Target, a TerB family tellurite resistance protein from Flavobacteriaceae (possibly one domain of it): MSEYLKYNISFYQNLGKLFYAIAAADKVVKAEELTKLQELIENDLLTSHIVNAESKADAQNAIINTFVWLDNDNEYNAEACYNSFVSFLDENRALFSNEINSVIMKIAGKISSSFSGQNKSELIMLAKLNLELKKQHAD

Starting nanobody and first template, numbered sequentially along the chain: EVKLVESGGGLVQPGGSLRLSCAASGSTSSISAMGWYRQTPGKQRDLVADISRRGTTFYGDSVKGRFTISRDNTKNTVYLQMNSLKPEDTAVYYCYGLSLGSPTYWGQGTQVTVSS

The two are predicted to dock like this:
């Protein structure tokens, strides 16, 4: 399968929805959370062999653009953004290999822990995400 | 269901300007962000710019300072003002629309050619 077909722009936009949902769970998103997200994308996602070299700028732009849009517009709460990601996940489970799921959980966990104390809503959302990512691919 | 129609492409000399439009019709209340990707033959699509319903803008690095995106929510239309055009800007420009609960919508594309 071509790497282009494996991870398109919609995939990265939906990661932006997820990471915003974690950051915004029952709290206001702080400027430090955006900075941390940018570091995590650069260090954990873009260095993986999951993202090919010609897609790296598009991956970063799509994730960060979506996160910033959701935060600035404040039209949708964390739960709505999370549910949108889960809908995408359900329709596209073939894109979510064990390798990418591990990277997603790693980043999501680091986002939730980047401030003084995790809140209960973040922990619940992380537990739900882990369960969703572990669901078997339906053949 | 959303339909996106681009217009305003064409041939222009280096250093010139063009203005692209993208009109959305159908269930447009679901579209939260609209914008443009471009594609050179044989390459992946590059993000040019997009703008949210509330006016939050994002620009690709190669077009910052030269292109300006704007949005008229009453007409469900986005505009891309492209100034100081370079031969490297030659591409098919695709309008897109992003909603929270739907797949990304794509237009059919409009050709922009920057050549002497």
């Amino acid at each position: 399968m071509s790497e282009y077909l494996k991870y398109n722009i919609s995939f990265y936009q939906n990661l932006g929805k997820l990471f915003y949902a974690i950051a915004a769970a029952d709290k206001v998103v702080k400027a430090e959370e955006l900075t941390k997200l940018q570091e995590l994308i650069e260090n954990d996602l873009l260095t993986s062999h999951i993202v090919n070299a010609e897609s790296k700028a598009d991956a970063q732009n799509a994730i960060i653009n979506t996160f910033v849009w959701l935060d600035n517009d404040n039209e949708y709460n964390a739960e709505a953004c999370y549910n949108s990601f889960v809908s995408f996940l359900d329709e596209n489970r073939a894109l979510f290999s064990n390798e990418i799921n591990s990277v997603i959980m790693k980043i999501a966990g680091k986002i939730s822990s980047s401030f003084s104390g995790q809140n209960k809503s973040e922990l619940i959302m992380l537990a739900k995400l882990n369960l969703e990512l572990k669901k078997q691919h339906a053949d | 269901e959303v339909k996106l129609v681009e217009s305003g492409g064409g041939l222009v000399q280096p250093g010139g300007s063009l203005r692209l439009s993208c009109a959305a019709s159908g269930s447009t209340s679901s579209i939260s962000a609209m914008g443009w990707y471009r594609q050179t033959p044989g390459k992946q699509r590059d993000l040019v710019a997009d703008i949210s319903r509330r006016g939050t803008t994002f620009y690709g690095d190669s077009v910052k300072g030269r292109f300006t995106i704007s949005r008229d929510n009453t007409k469900n239309t986005v505009y891309l003002q492209m100034n100081s055009l370079k031969p490297e800007d030659t591409a098919v420009y695709y309008c897109y629309g992003l909603s929270l609960g739907s797949p990304t919508y794509w237009g059919q594309g409009t050709q922009v050619t920057v050549s002497s």

All structures were modeled, so every effect on binding is a prediction, not a measurement.

## Candidate 1

R53Y+Y96R replaced a CDR2 arginine salt-bridged to target E75 and a CDR3 tyrosine that grazed target Q13 and N65. With these edits, predicted affinity fell sharply. The complex could not be modeled reliably. Losing the charge pair was a plausible cause, but neither edit was tested alone.

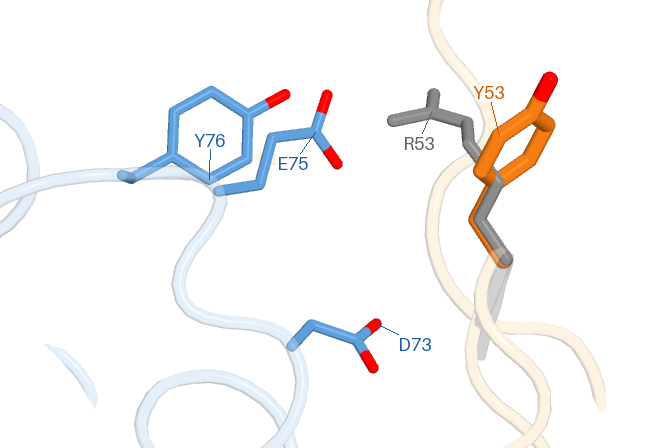
R53Y beside target D73, E75 and Y76, with the old side chain gray, the new one orange and target residues blue. Throughout, dashed lines are the polar contacts of just the one model drawn; the text goes by what most predictions agree on, which may be fewer bonds.

## Candidate 2

R54N shortened a CDR2 residue that lay against target D73 and E75 and hydrogen-bonded to the D73 backbone. In this variant, predicted recognition of the target was far poorer. No dependable binding geometry emerged; asparagine may have been too short to span both residues.

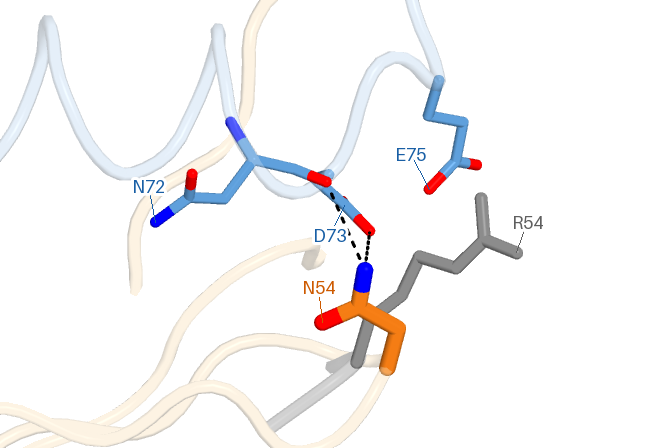
R54N with target N72, D73 and E75.

## Candidate 3

F58V removed a CDR2 aromatic ring that rested on target N65. Were it adopted, the target was expected to be held more weakly. The variant's placement was uncertain, but valine probably offered too little surface to cover this stretch of helix.

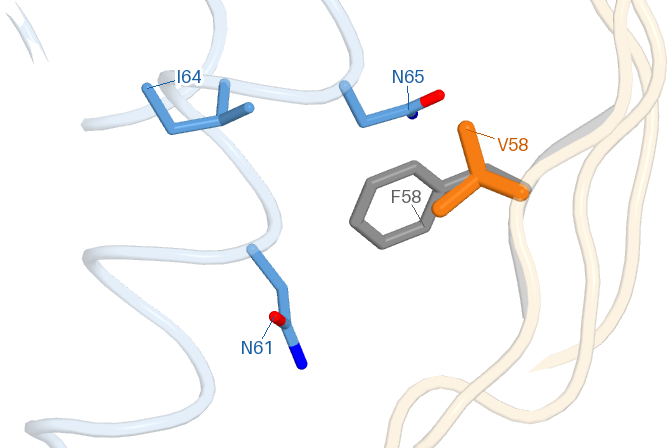
F58V, laid onto the template's pose, with target N61, I64 and N65.

## Candidate 4

L98H+S99Y changed a CDR3 leucine touching target Q13 and W69, and a neighboring serine in marginal contact with target K17. With this pair, predicted affinity stayed about level. H98 kept both contacts and added a hydrogen bond to K17, while Y99 remained peripheral. Position 98 evidently could accommodate a polar side chain, but the template was retained.

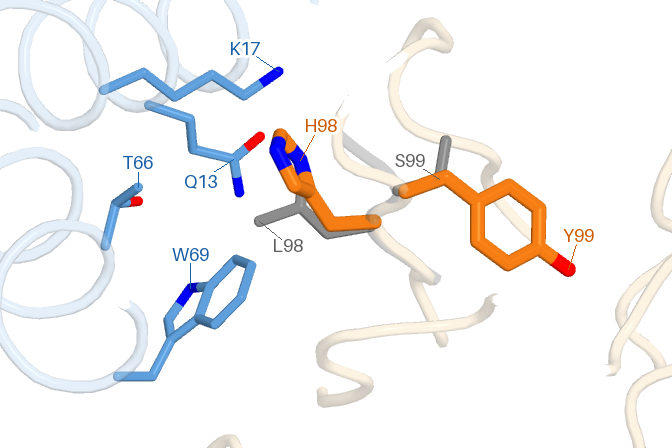
L98H+S99Y with target Q13, K17, T66 and W69.

## Candidate 5

L98Q+L100I altered the same leucine and a second CDR3 leucine, which contacted target K17, Y76 and S84 and bonded to S84 through its backbone. In this variant, predicted recognition was better, and it became the template. Q98 still met Q13 and W69 and added a hydrogen bond to target T66; I100 kept Y76 and the backbone bond. Glutamine may have suited these partly polar surroundings, although the two contributions could not be separated.

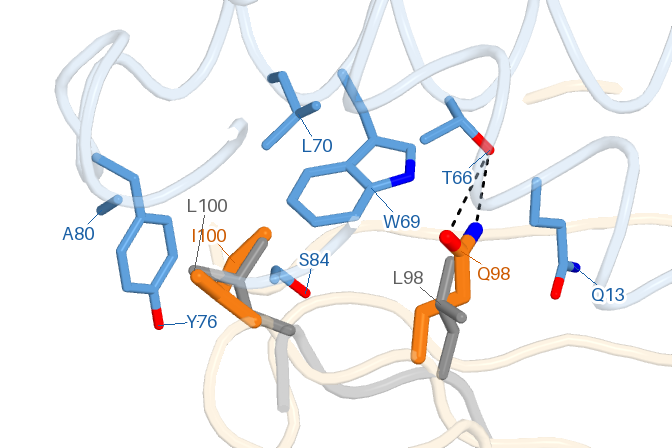
L98Q+L100I with target Q13, T66, W69, L70, Y76, A80 and S84.

## Candidate 6

S99T added a methyl group to a CDR3 residue whose backbone now hydrogen-bonded to target K17. Were it adopted, the target was expected to be held about equally tightly. The bond persisted, as suited a main-chain interaction, and binder S32 gained contact with target Y76. The edit was not carried forward.

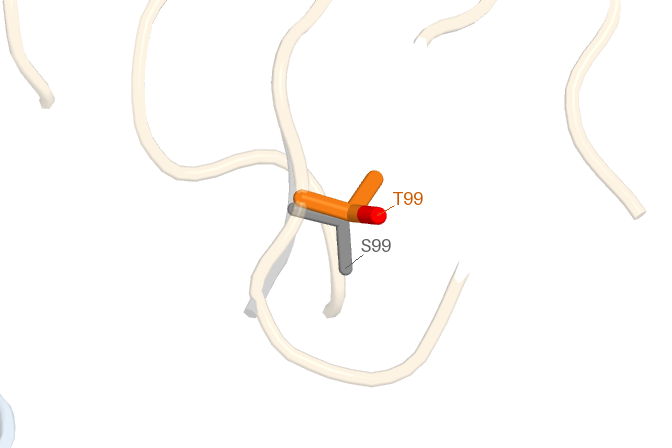
S99T, with no target residue close enough to be drawn.

## Candidate 7

S52A removed the hydroxyl from a CDR2 serine that touched target W69 and hydrogen-bonded to target D73. With this edit, predicted affinity decreased. Alanine preserved the W69 contact but lost the bond, suggesting that a donor to the aspartate mattered here.

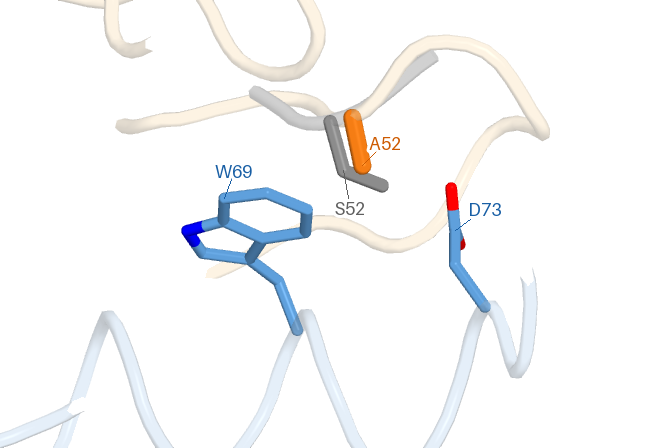
S52A with target W69 and D73.

## Candidate 8

A33M lengthened a CDR1 residue lying against target W69. In this variant, predicted recognition improved, and M33 entered the template. Methionine stayed on W69, and binder F58 gained contacts with target V68 and W69. Binder T56 lost its packing against target W69 and N72, and the R54 backbone lost a bond to D73. Fuller nonpolar coverage of the tryptophan probably outweighed these losses.

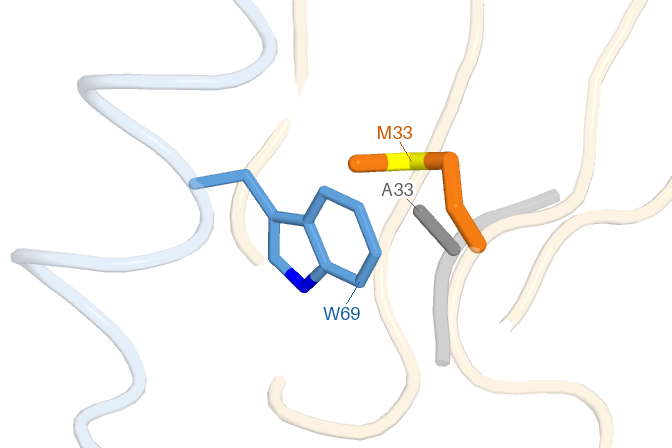
A33M with target W69.

## Candidate 9

I100Y enlarged a CDR3 residue now nestled among target K17, L70, Y76, A80 and C81, with its backbone bonded to S84. Were it adopted, the target was expected to be held far more weakly. Tyrosine touched Y76, A80 and S84 and hydrogen-bonded to the A80 and C81 backbones, but gave up K17, L70 and the S84 bond. This largely nonpolar pocket seemed to suit a compact aliphatic group better.

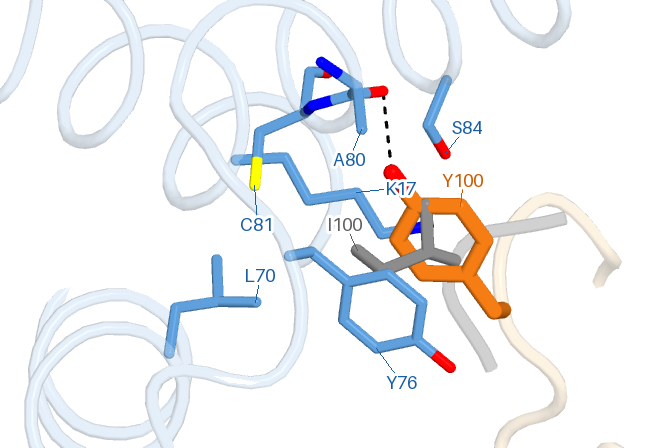
I100Y with target K17, L70, Y76, A80, C81 and S84.

## Candidate 10

R54Y replaced the CDR2 arginine that contacted target D73, bonded to its backbone and now formed a salt bridge with E75. With this edit, predicted affinity was essentially unchanged, so the template stood. Tyrosine lay against both residues without either bond, and binder I100 gained contact with target S84. Given the asparagine result, reach appeared more important than charge.

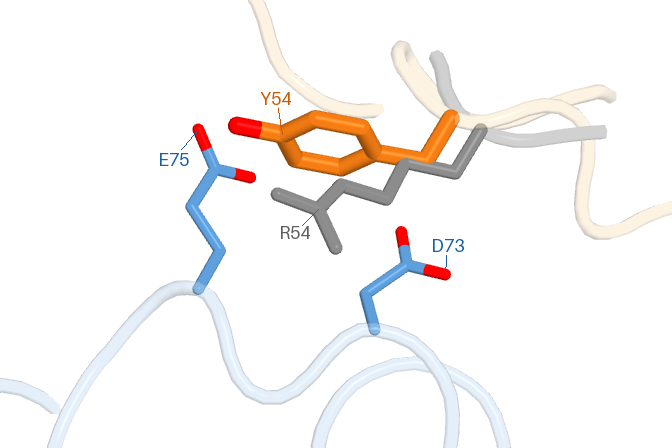
R54Y with target D73 and E75.

## Candidate 11

S32Y put a large ring in place of a CDR1 serine that touched target W69 and hydrogen-bonded to Y76. In this variant, predicted recognition was much poorer. The model gave no trustworthy arrangement; there was probably too little room beside the two target aromatics.

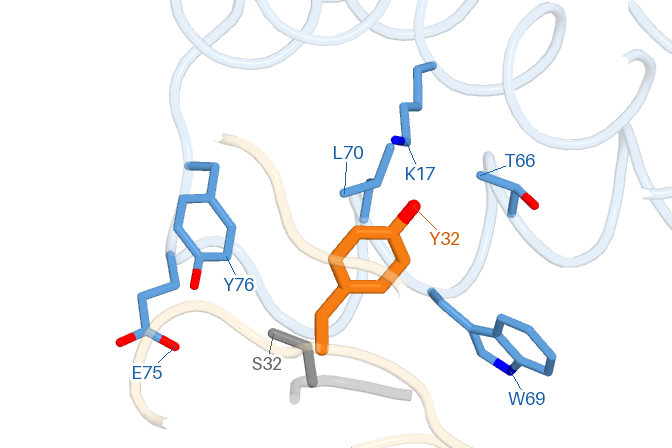
S32Y with target K17, T66, W69, L70, E75 and Y76.

## Candidate 12

S52F+I100T changed the CDR2 serine bonded to target D73 and the CDR3 isoleucine in the pocket by target L70 and Y76. Were both adopted, the target was expected to be held much more loosely. The binder could not be placed with confidence. Phenylalanine removed a donor and added bulk, while threonine reduced nonpolar surface; either might have been responsible.

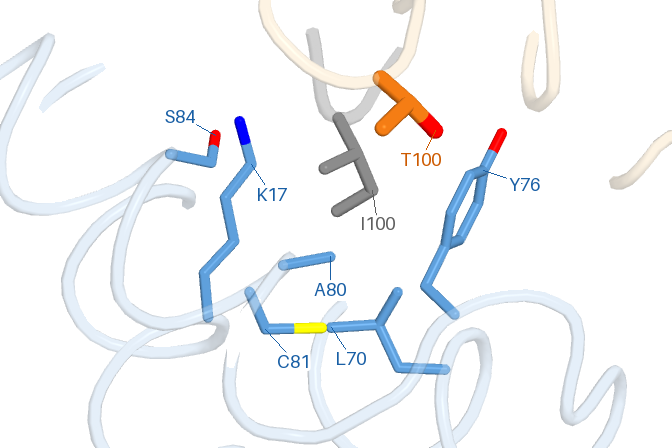
I100T, laid onto the template's pose, with target K17, L70, Y76, A80, C81 and S84.

## Candidate 13

S32D+R54K changed the CDR1 serine at target W69 and Y76 and the CDR2 arginine at target D73 and E75. With these edits, predicted affinity increased, and both joined the template. D32 kept the W69 contact and Y76 bond and also leaned on Y76, despite sitting near the like charge of E75. K54 touched D73 and E75 and kept the bond to the D73 backbone, without the salt bridge. Binder I100 gained contacts with W69 and S84, and the backbone bond to S84 passed to binder G101. Closer packing may have helped, but neither edit could be credited alone.

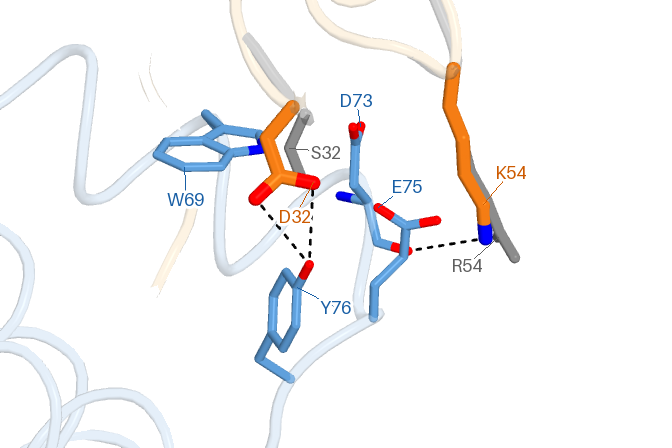
S32D+R54K with target W69, D73, E75 and Y76.

## Candidate 14

M33F+F58H altered the CDR1 methionine on target W69 and the CDR2 phenylalanine spanning target N65, V68 and W69. In this variant, predicted recognition was poorer. F33 reached N65 as well as W69, but H58 no longer touched W69, and binder G101 lost its bond to target S84. Despite a few new contacts elsewhere, the pair probably fitted less well around the tryptophan.

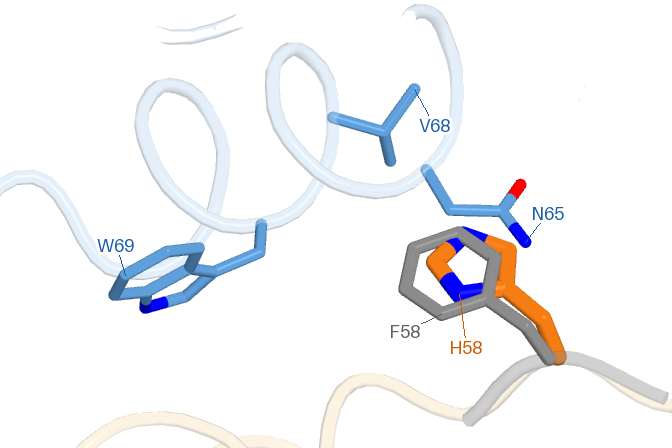
F58H with target N65, V68 and W69.

## Candidate 15

M33G+Q98L removed the CDR1 side chain covering target W69 and reverted the CDR3 glutamine, which touched W69 and now hydrogen-bonded to target Q13. Were both adopted, the target was expected to be held far more weakly. G33 scarcely reached W69, and L98 met K17 and W69 but left Q13. Binder T56 lost its bond to target D73, and I100 left W69. New framework contacts, including a salt bridge from binder R45 to target D58, apparently did not offset the central losses.

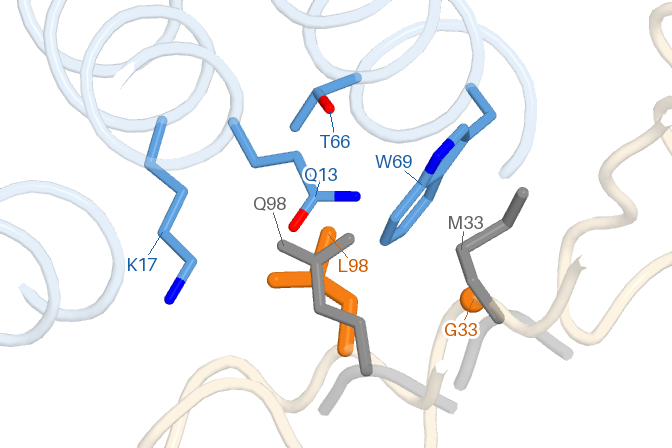
M33G+Q98L with target Q13, K17, T66 and W69.

## Candidate 16

F58T+Y96F changed the CDR2 ring across target N65, V68 and W69, and a CDR3 tyrosine that skimmed target Q13. With this pair, predicted affinity dropped steeply. T58 retained only N65, F96 stayed marginal, and the bond to target S84 returned from binder G101 to I100. Losing the ring was the likelier cause, consistent with F58V, though Y96F was not isolated.

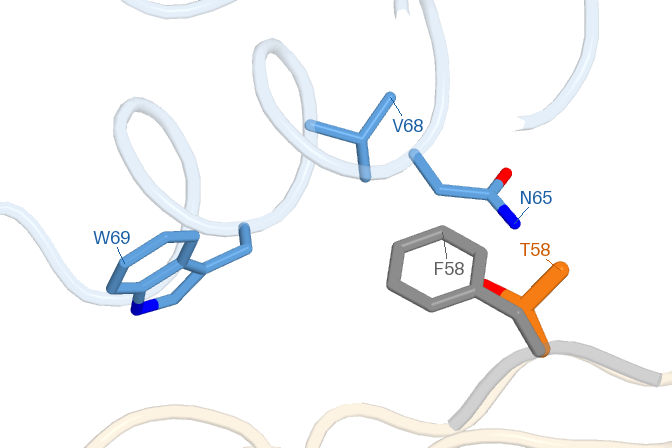
F58T with target N65, V68 and W69.

## Final design and target preferences

The best design was candidate 13, carrying S32D+A33M+R54K+L98Q+L100I: EVKLVESGGGLVQPGGSLRLSCAASGSTSSIDMMGWYRQTPGKQRDLVADISRKGTTFYGDSVKGRFTISRDNTKNTVYLQMNSLKPEDTAVYYCYGQSIGSPTYWGQGTQVTVSS

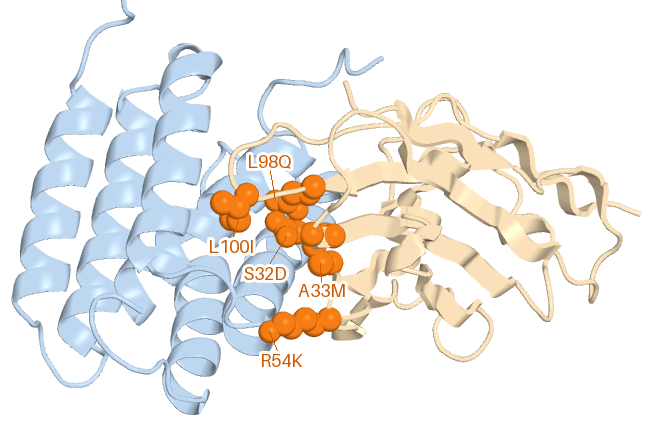
The final complex, with the target pale blue, the binder pale orange and side chains that differ from the start as orange spheres.

Its interface was modeled with confidence, and its predicted binding was far better than that of the starting nanobody.

The predictions favored surrounding target W69 with binder side chains: methionine at 33, phenylalanine at 58, glutamine at 98, which also bonded to target Q13, and a compact aliphatic residue at 100, reaching target L70 and Y76. Position 32 suited a small polar residue able to bond to Y76. Opposite target D73 and E75, they favored a small hydrogen-bond donor at binder 52 and a far-reaching side chain at 54, with the R53 salt bridge retained, although its value was never isolated. Position 99 tolerated substitution.

The predictions argued against tyrosine at binder 32 or 100, a short residue at 54, and loss of the hydroxyl at 52 or the phenyl ring at 58. Extra hydrogen bonds did not appear to compensate for poorer packing around target W69 and the neighboring pocket.